Fitting an antibody to a loop of a DUF1653 protein

A protein loop that mixes acidic side chains with prolines and other hydrophobic groups poses a double problem. A binder must cover the nonpolar surface without leaving buried polar groups short of partners. Such a loop, with a neighbouring strand, helix and the amino terminus, forms the site on this target, a DUF1653 domain-containing protein from Burkholderiales. All structures and binding effects described here come from computation rather than experiment.

Target sequence: MMASRSPEDAMQPTPARRYRHYKGGEYEWLCEATYEPDPTVRMTVYRAAANGTVWVRPSAMFHEMVEVDGRQVPRFAPID

Starting antibody Fv: VH: QVQLTESGPGLVAPSQSLSITCTVSGFSLTKYGVHWVRQPPGKGLEWLVVILYFGVKAYNSALKSRLSISKDNSKSQVFLKMNSLQTDDTAMYYCARSGHRLYWGQGTTLTVSS VL: DIELTQSPATLSVTPGDSVSLSCRASQSIDNFLHWYQQKSHESPRLLIKYASTLESGIPSRFSGSGSGTDFTLSINSVETEDFGMYFCQQIFDSKLTFGGGTKLEIK

A model of the two together, with the target as the first chain:
């Protein structure tokens, strides 16, 4: 593989932390991965507490602030 | 067959706005982001902005207040707007597909002159 | 933002000379560094990907080395077609940046 990220970058994730989505669900942060088609994009992998389903989205979107009723709140807020 | 083609006004007066369209083929805007990069005559390349495949945007901090970017995935088009043009905004403007490497358009020249 | 500093700004050489161009990043970018050549009135042409991988169709006299913050583009035995501008570019994150360029010109 031509692209080569440092293992320290891959191993500096938030430890197994829990988050609450602004619409109410709870999630467990699992790891961060590199998006192979565009390695400038990092992906967050997380698991829904309600049913154990594992999801992925871009890390920028996972950590994004969203507007709710005129206020900026995290899309996923840490709860641990 | 990745292709990007810039289409813009060519000549614009100072204080006006620039609107440039990047039309793409050979890939989907739902899978790849698009960057805008400019190059003043005889000078280096300056990155302006990206719209990523999932819609998140990032801006050159020095130009953020004057830039906007949007896209239409179904039309395979990306739109750049830059407000409050000055003569030092004269440059070749490129769009480029993201990835392991950039895939560049041929560029379109903008001249800002009275 | 990640800054890239290229040196020297200009290299004046005779065809047949071998040269090295430097690019320094303000933070570690691993091997996420590309090299471009640009001739007058043309789009940039990719030479080297990921610090050291030669792009298809690029002459083997071009090579790249380095990782982290210090990168080198080398041209072994410069040919007349090699004169022009050379830029480094990082793709470590989605806010891309370019070096200021090195002009390679005939002595």
């Amino acid at each position: 593989m031509m692209a080569s990220r440092s293992p320290e970058d891959a191993m500096q994730p938030t430890p197994a932390r829990r988050y609450r989505h602004y619409k109410g669900g709870e999630y467990e942060w699992l790891c961060e991965a590199t998006y192979e088609p565009d390695p400038t994009v990092r992906m967050t992998v997380y698991r829904a507490a309600a049913n154990g389903t594992v999801w992925v989205r871009p890390s920028a979107m996972f950590h994004e602030m969203v507007e709710v009723d005129g206020r900026q709140v995290p899309r996923f807020a840490p709860i641990d | 067959q990745v292709q990007l083609t810039e289409s813009g006004p060519g000549l614009v007066a100072p204080s006006q706005s620039l609107s440039i369209t990047c039309t793409v083929s050979g890939f989907s805007l739902t899978k790849y982001g698009v960057h805008w990069v400019r190059q003043p005559p005889g000078k280096g390349l300056e990155w302006l902005v990206v719209i990523l495949y999932f819609g998140v945007k990032a801006y050159n901090s020095a130009l953020k207040s004057r830039l906007s970017i949007s896209k239409d995935n179904s039309k395979s088009q990306v739109f750049l707007k830059m407000n409050s043009l000055q003569t030092d905004d004269t440059a070749m403007y490129y769009c480029a597909r993201s990835g392991h490497r950039l895939y560049w358009g041929q560029g379109t020249t903008l001249t800002v002159s009275s | 933002d990640i800054e890239l500093t290229q040196s020297p700004a200009t290299l004046s050489v005779t065809p047949g000379d071998s040269v090295s161009l430097s690019c320094r990043a303000s933070q570690s970018i691993d091997n996420f560094l590309h090299w471009y050549q640009q001739k007058s009135h043309e789009s940039p042409r990719l030479l080297i990907k990921y610090a050291s991988t030669l792009e298809s169709g690029i002459p083997s006299r071009f090579s790249g080395s380095g990782s982290g913050t210090d990168f080198t583009l080398s041209i072994n035995s410069v040919e007349t077609e090699d004169f022009g501008m050379y830029f480094c570019q990082q793709i470590f994150d989605s806010k891309l940046t370019f070096g200021g360029g090195t002009k390679l010109e005939i002595k």

Numbering is sequential along each chain. Antibody residues are labelled heavy or light, and unlabelled residues are the target's.

In the starting model, heavy Tyr53 lies against Tyr35, and heavy Phe54 covers Val41, Pro58 and Met61. Heavy Ser98 and His100, in CDR-H3, hydrogen-bond to Asp38 and Glu36 respectively. The light chain mainly meets the amino terminus.

Heavy Phe54Tyr/light Asn31His/light Ser94Asp leaves the antibody a weaker predicted binder than the start. The mutant cannot be placed reliably, so its contacts are unknown. It adds a hydroxyl at a hydrophobic patch and replaces an amide that bonded to the Met2 and Ser4 backbone; either could be costly.

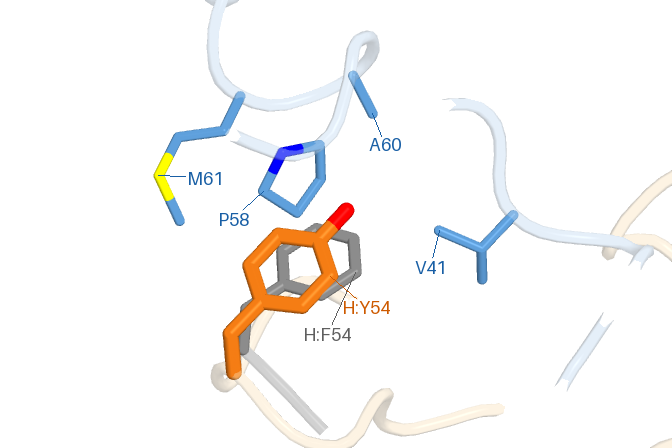
Heavy Phe54Tyr, laid onto the earlier pose, near Val41, Pro58 and Met61, with the old side chain gray, the new orange and the target blue. Here and below, any dashes link polar atoms that lie close in one sampled model; a bond that most other predictions lack is treated as absent in the text.

With heavy Tyr32Thr/heavy Ser98Asn/light Phe92Tyr, the modelled complex weakens. Again no dependable pose emerges. Asparagine may not reproduce the bond from heavy Ser98 to Asp38, though nothing isolates that mutation.

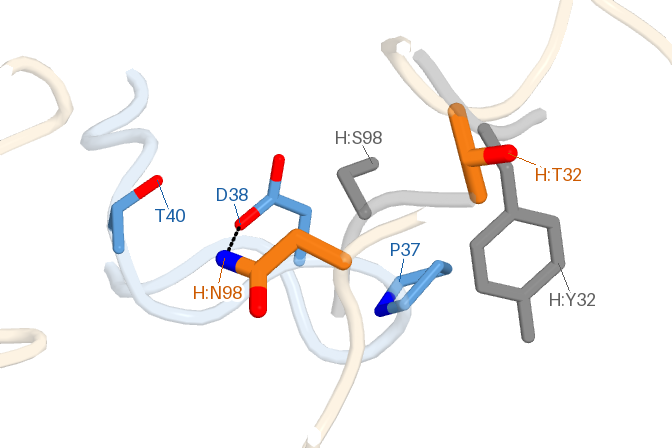
Heavy Ser98Asn and Tyr32Thr beside Pro37, Asp38 and Thr40.

Here heavy Lys31Asp/heavy Val56Ile/light Tyr50Trp keeps predicted binding about steady. The longer isoleucine settles against Ala60, Met61 and Glu64, the tryptophan trades Met2 and Ala3 for Pro39, and the aspartate loses a faint contact with Tyr35. Gains and losses may cancel, and the starting design stays.

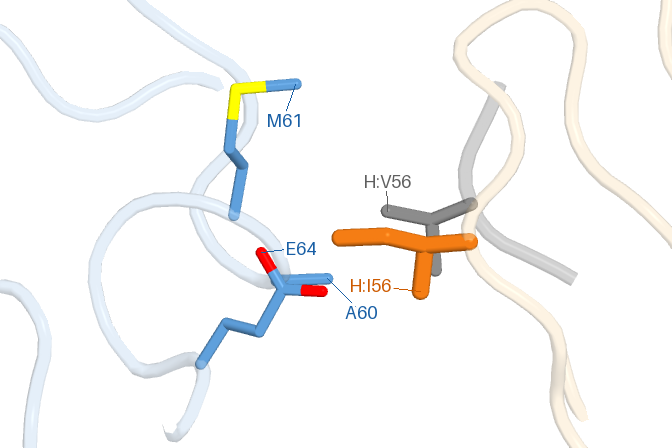
Heavy Val56Ile with Ala60, Met61 and Glu64.

The heavy Lys31Ile/light Asp93Asn mutant is predicted to bind more tightly and becomes the best design so far. Where lysine only grazed Tyr35, the isoleucine, in CDR-H1, bonds to it through its backbone and rests on Pro37, a natural partner for a nonpolar side chain. Light Asn93 merely brushes Arg5 and Thr40. The pose shifts, bringing heavy Tyr32 onto Pro37 and heavy Leu52 onto Val41, so the benefit may be widely shared.

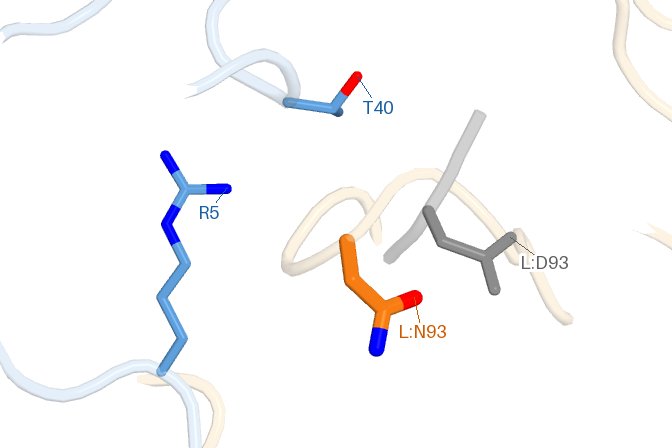
Light Asp93Asn near Arg5 and Thr40.

Heavy Leu52Arg/heavy Gly99Trp/light Phe92Leu makes a much weaker predicted binder, with no trustworthy pose. Arginine brings charge to the Val41 contact, and tryptophan adds bulk where glycine skirted Pro37, Asp38 and Pro39. Both are plausible causes.

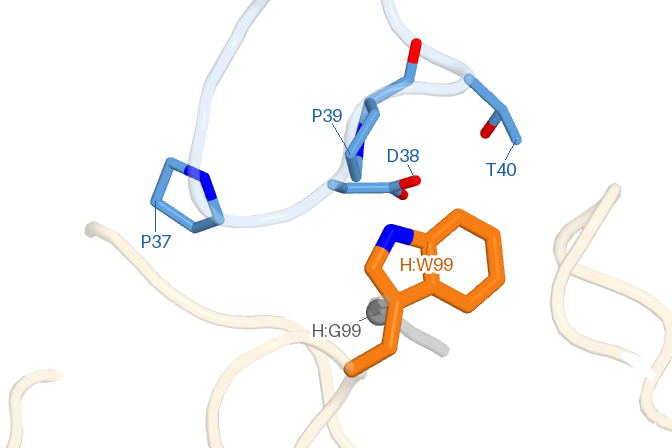
Heavy Gly99Trp beside Pro37, Asp38, Pro39 and Thr40.

Owing to heavy Ile31Glu/heavy Tyr53Phe/heavy His100Tyr, the predicted complex loosens. Glutamate loses the hold on Tyr35 and Pro37, while tyrosine keeps histidine's contact with Pro39 but not its bonds to Glu36. Heavy Phe53 still meets Tyr35. The pose moves, undoing the heavy Tyr32 and Leu52 contacts and putting light Asp30 near the like-charged Asp9.

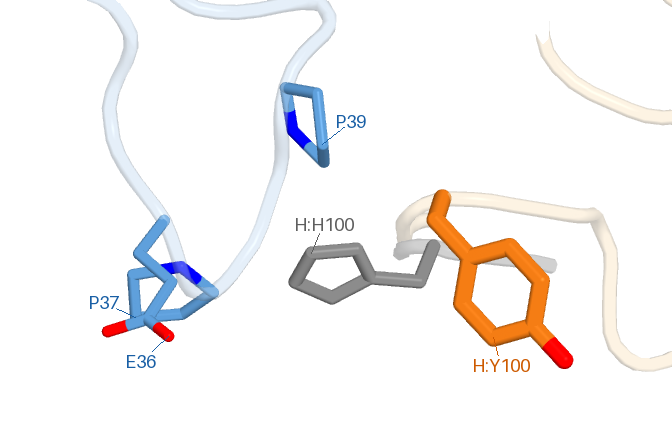
Heavy His100Tyr with Glu36, Pro37 and Pro39.

Heavy Tyr53Lys/light Ser28Met/light Ser94Thr sharply lowers computed binding. Lysine hardly reaches Tyr35, and the methionine finds no lasting partner. Threonine bonds to the Thr40 backbone, where serine also bonded to that residue, but in the shifted pose heavy Ile31 and Tyr32 lose their grip. The ring at heavy 53 may help hold this edge in place.

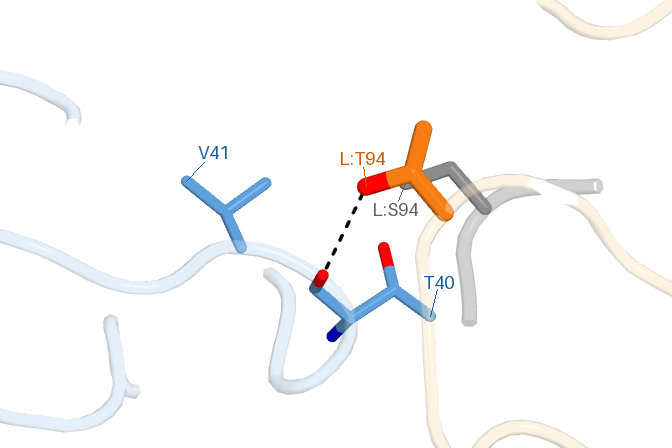
Light Ser94Thr next to Thr40 and Val41.

The heavy His100Ser/light Asn93Asp/light Ser94Ala mutant is expected to bind less tightly than the best design so far. Serine retains Pro39 but, like tyrosine, gives up the bonds to Glu36. The pose shifts and both new light residues bond to Ser4, apparently without making up the loss.

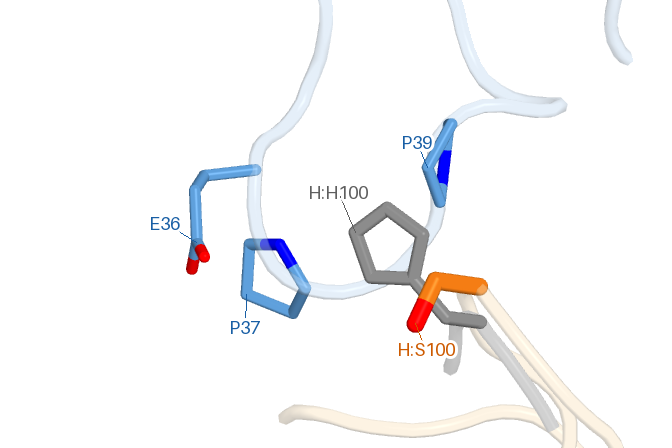
Heavy His100Ser with Glu36, Pro37 and Pro39.

Heavy Tyr53Arg/heavy Ser98Gly/light Ile91Gln leaves a far weaker binder in the prediction, and its pose is uncertain. A charged chain again replaces the ring beside Tyr35, and glycine has no hydroxyl to offer Asp38.

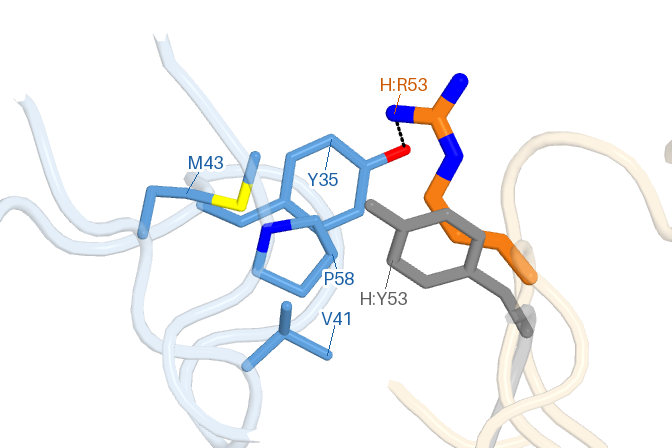
Heavy Tyr53Arg among Tyr35, Val41, Met43 and Pro58.

With heavy Phe54Ile/light Phe92Leu/light Ser94Ala, the modelled complex weakens greatly. Isoleucine keeps Met61 but drops Val41 and Pro58, suggesting that it cannot span the patch as a flat ring does. In CDR-L3, leucine loses Ser4 and Ser6, and alanine loses the bond to Thr40.

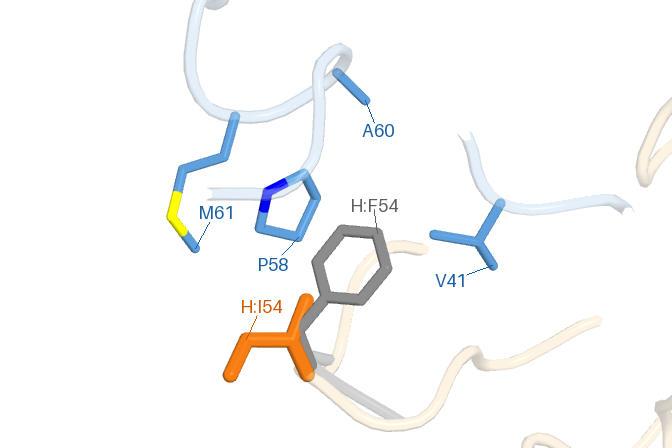
Heavy Phe54Ile facing Val41, Pro58, Ala60 and Met61.

Here light Ile91Phe/Phe92Tyr/Ser94Ala raises predicted binding, and all three mutations are carried forward. The phenylalanine lies against Pro39 and Thr40, where isoleucine only skimmed Thr40. The tyrosine moves from Ser4 and Ser6 to Arg5, whose flat, charged end suits aromatic neighbours. Alanine again forfeits the Thr40 bond, which thus appears dispensable. Two of these mutations also occur in weaker mutants, a reminder that a combination's outcome need not apply to each member.

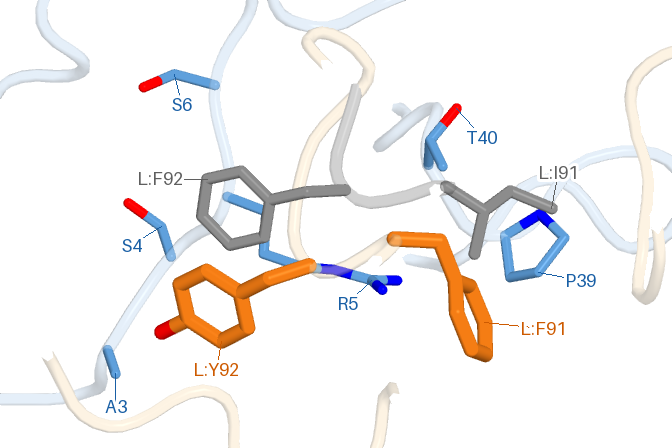
Light Phe92Tyr and Ile91Phe with Ser4, Arg5, Ser6, Pro39 and Thr40.

The heavy Tyr53Phe/heavy Val56Lys/light Asp30Glu mutant is computed to bind more tightly still and becomes the best design so far. In a shifted pose, heavy Phe53 in CDR-H2 adds Met43 and Pro58 to its Tyr35 contact, perhaps because losing the hydroxyl suits these nonpolar neighbours. It did not reach them in the earlier combination, so context matters. The lysine lies along Met2, whereas valine had no steady partner. Neither acid at light 30 holds the target.

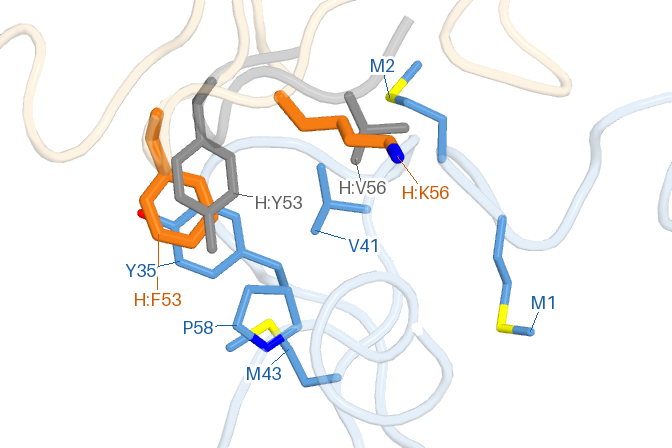
Heavy Tyr53Phe and Val56Lys with Met2, Tyr35, Met43 and Pro58.

Heavy Val50Ile/heavy Ser98Tyr/light Phe32Lys yields a weaker predicted binder. Tyrosine exchanges the Asp38 bond for contact with Thr40, lysine abandons Arg5, which may repel it, and heavy 50 stays out of contact. CDR-H2 also loses ground on Val41 and Pro58.

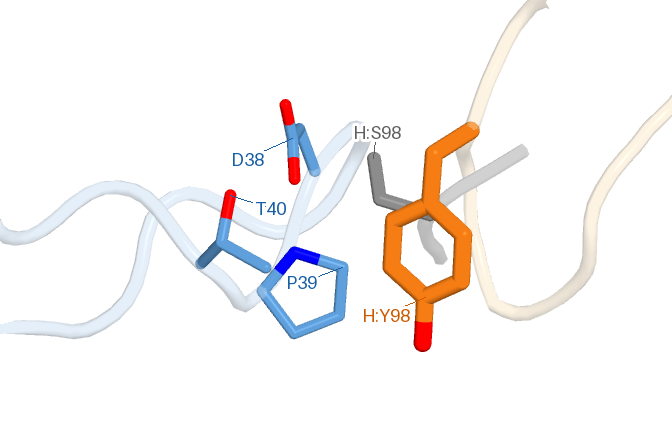
Heavy Ser98Tyr near Asp38, Pro39 and Thr40.

Owing to heavy Gly99Ala/light Phe91Tyr, the complex is predicted to weaken. Alanine brushes the same loop residues as glycine. Tyrosine leans on Thr40, where phenylalanine by now only grazes Pro39 and Thr40. These contacts do not explain the decline.

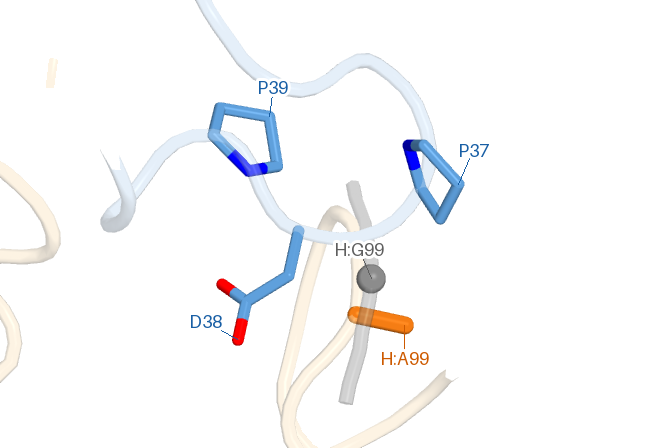
Heavy Gly99Ala beside Pro37, Asp38 and Pro39.

Heavy Leu52Ile/heavy Phe54Met/light Phe32Asp cuts computed binding steeply. Methionine retains Pro58 and Met61 but loses Val41 and Ala60, and aspartate scarcely engages Arg5 despite its opposite charge. Isoleucine adds Pro58 to its Val41 contact and heavy Lys56 gains a salt bridge to Glu64, but these seem poor compensation for the lost rings.

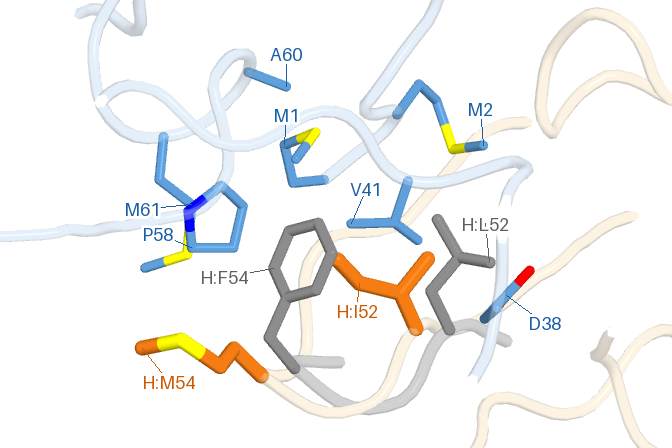
Heavy Phe54Met and Leu52Ile with Val41, Pro58, Ala60 and Met61.

The heavy Tyr32Ile/Gly99Leu mutant is predicted to bind far less tightly than the best design so far. Isoleucine keeps tyrosine's contact with Pro37, leucine joins it there, and the heavy Gly33 backbone bonds to Asp38. Yet heavy His100 leaves Pro39, hinting that the added bulk displaces CDR-H3.

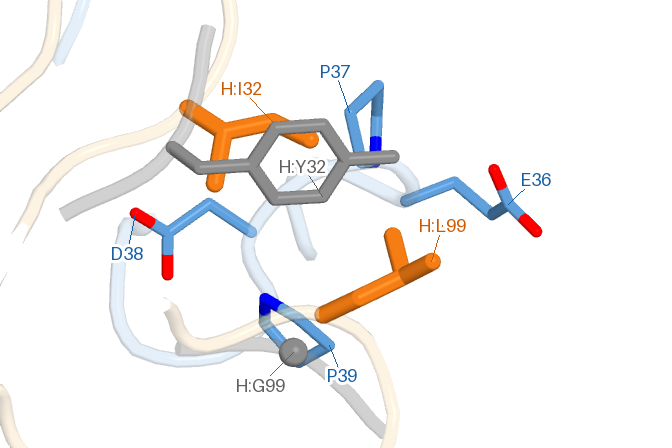
Heavy Gly99Leu and Tyr32Ile along Glu36, Pro37, Asp38 and Pro39.

Heavy Gly99Val/light Phe32Trp leaves a much weaker modelled binder. Valine presses on Thr40, and the larger ring turns from Arg5 to Pro39. Every replacement of heavy Gly99 accompanies a loss, suggesting tight space or a need for glycine's backbone freedom, though none is tested alone.

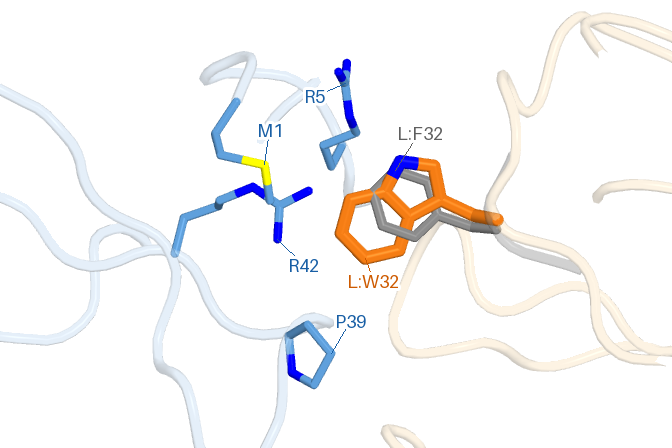
Light Phe32Trp with Met1, Arg5, Pro39 and Arg42.

The best design overall carries heavy Lys31Ile/Tyr53Phe/Val56Lys and light Asp30Glu/Ile91Phe/Phe92Tyr/Asp93Asn/Ser94Ala. It is predicted to bind far better than the start, with a confidently modelled interface.

Final sequence: VH: QVQLTESGPGLVAPSQSLSITCTVSGFSLTIYGVHWVRQPPGKGLEWLVVILFFGKKAYNSALKSRLSISKDNSKSQVFLKMNSLQTDDTAMYYCARSGHRLYWGQGTTLTVSS VL: DIELTQSPATLSVTPGDSVSLSCRASQSIENFLHWYQQKSHESPRLLIKYASTLESGIPSRFSGSGSGTDFTLSINSVETEDFGMYFCQQFYNAKLTFGGGTKLEIK

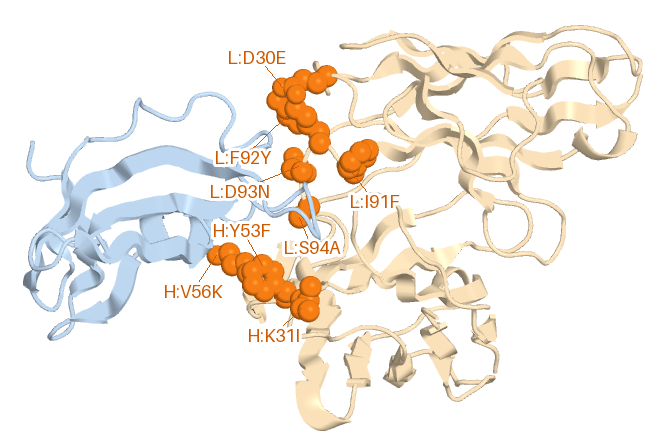
The final complex, with the target pale blue, the antibody pale orange and the side chains that differ from the start as orange spheres.

The predictions favor nonpolar cover for this target's hydrophobic surface: phenylalanines at heavy 53 and 54 across Tyr35, Val41, Met43, Pro58, Ala60 and Met61, heavy Leu52 on Val41, and heavy Ile31 and Tyr32 on Pro37. At the loop's acids they favor compact hydrogen-bonding partners, heavy Ser98 for Asp38 and heavy His100 for Glu36, with glycine between them. Arg5 is best met by the rings of light Phe32 and Tyr92, while heavy Lys56, heavy Ala58 and light Ala94 border Met2.

Since the mutations come in groups, the warnings are inferences. The predictions disfavor charge at heavy 52, heavy 53 or light 32, loss of the ring at heavy 54, any side chain at heavy 99, and trading the bonds to Glu36 and Asp38 for extra contacts elsewhere.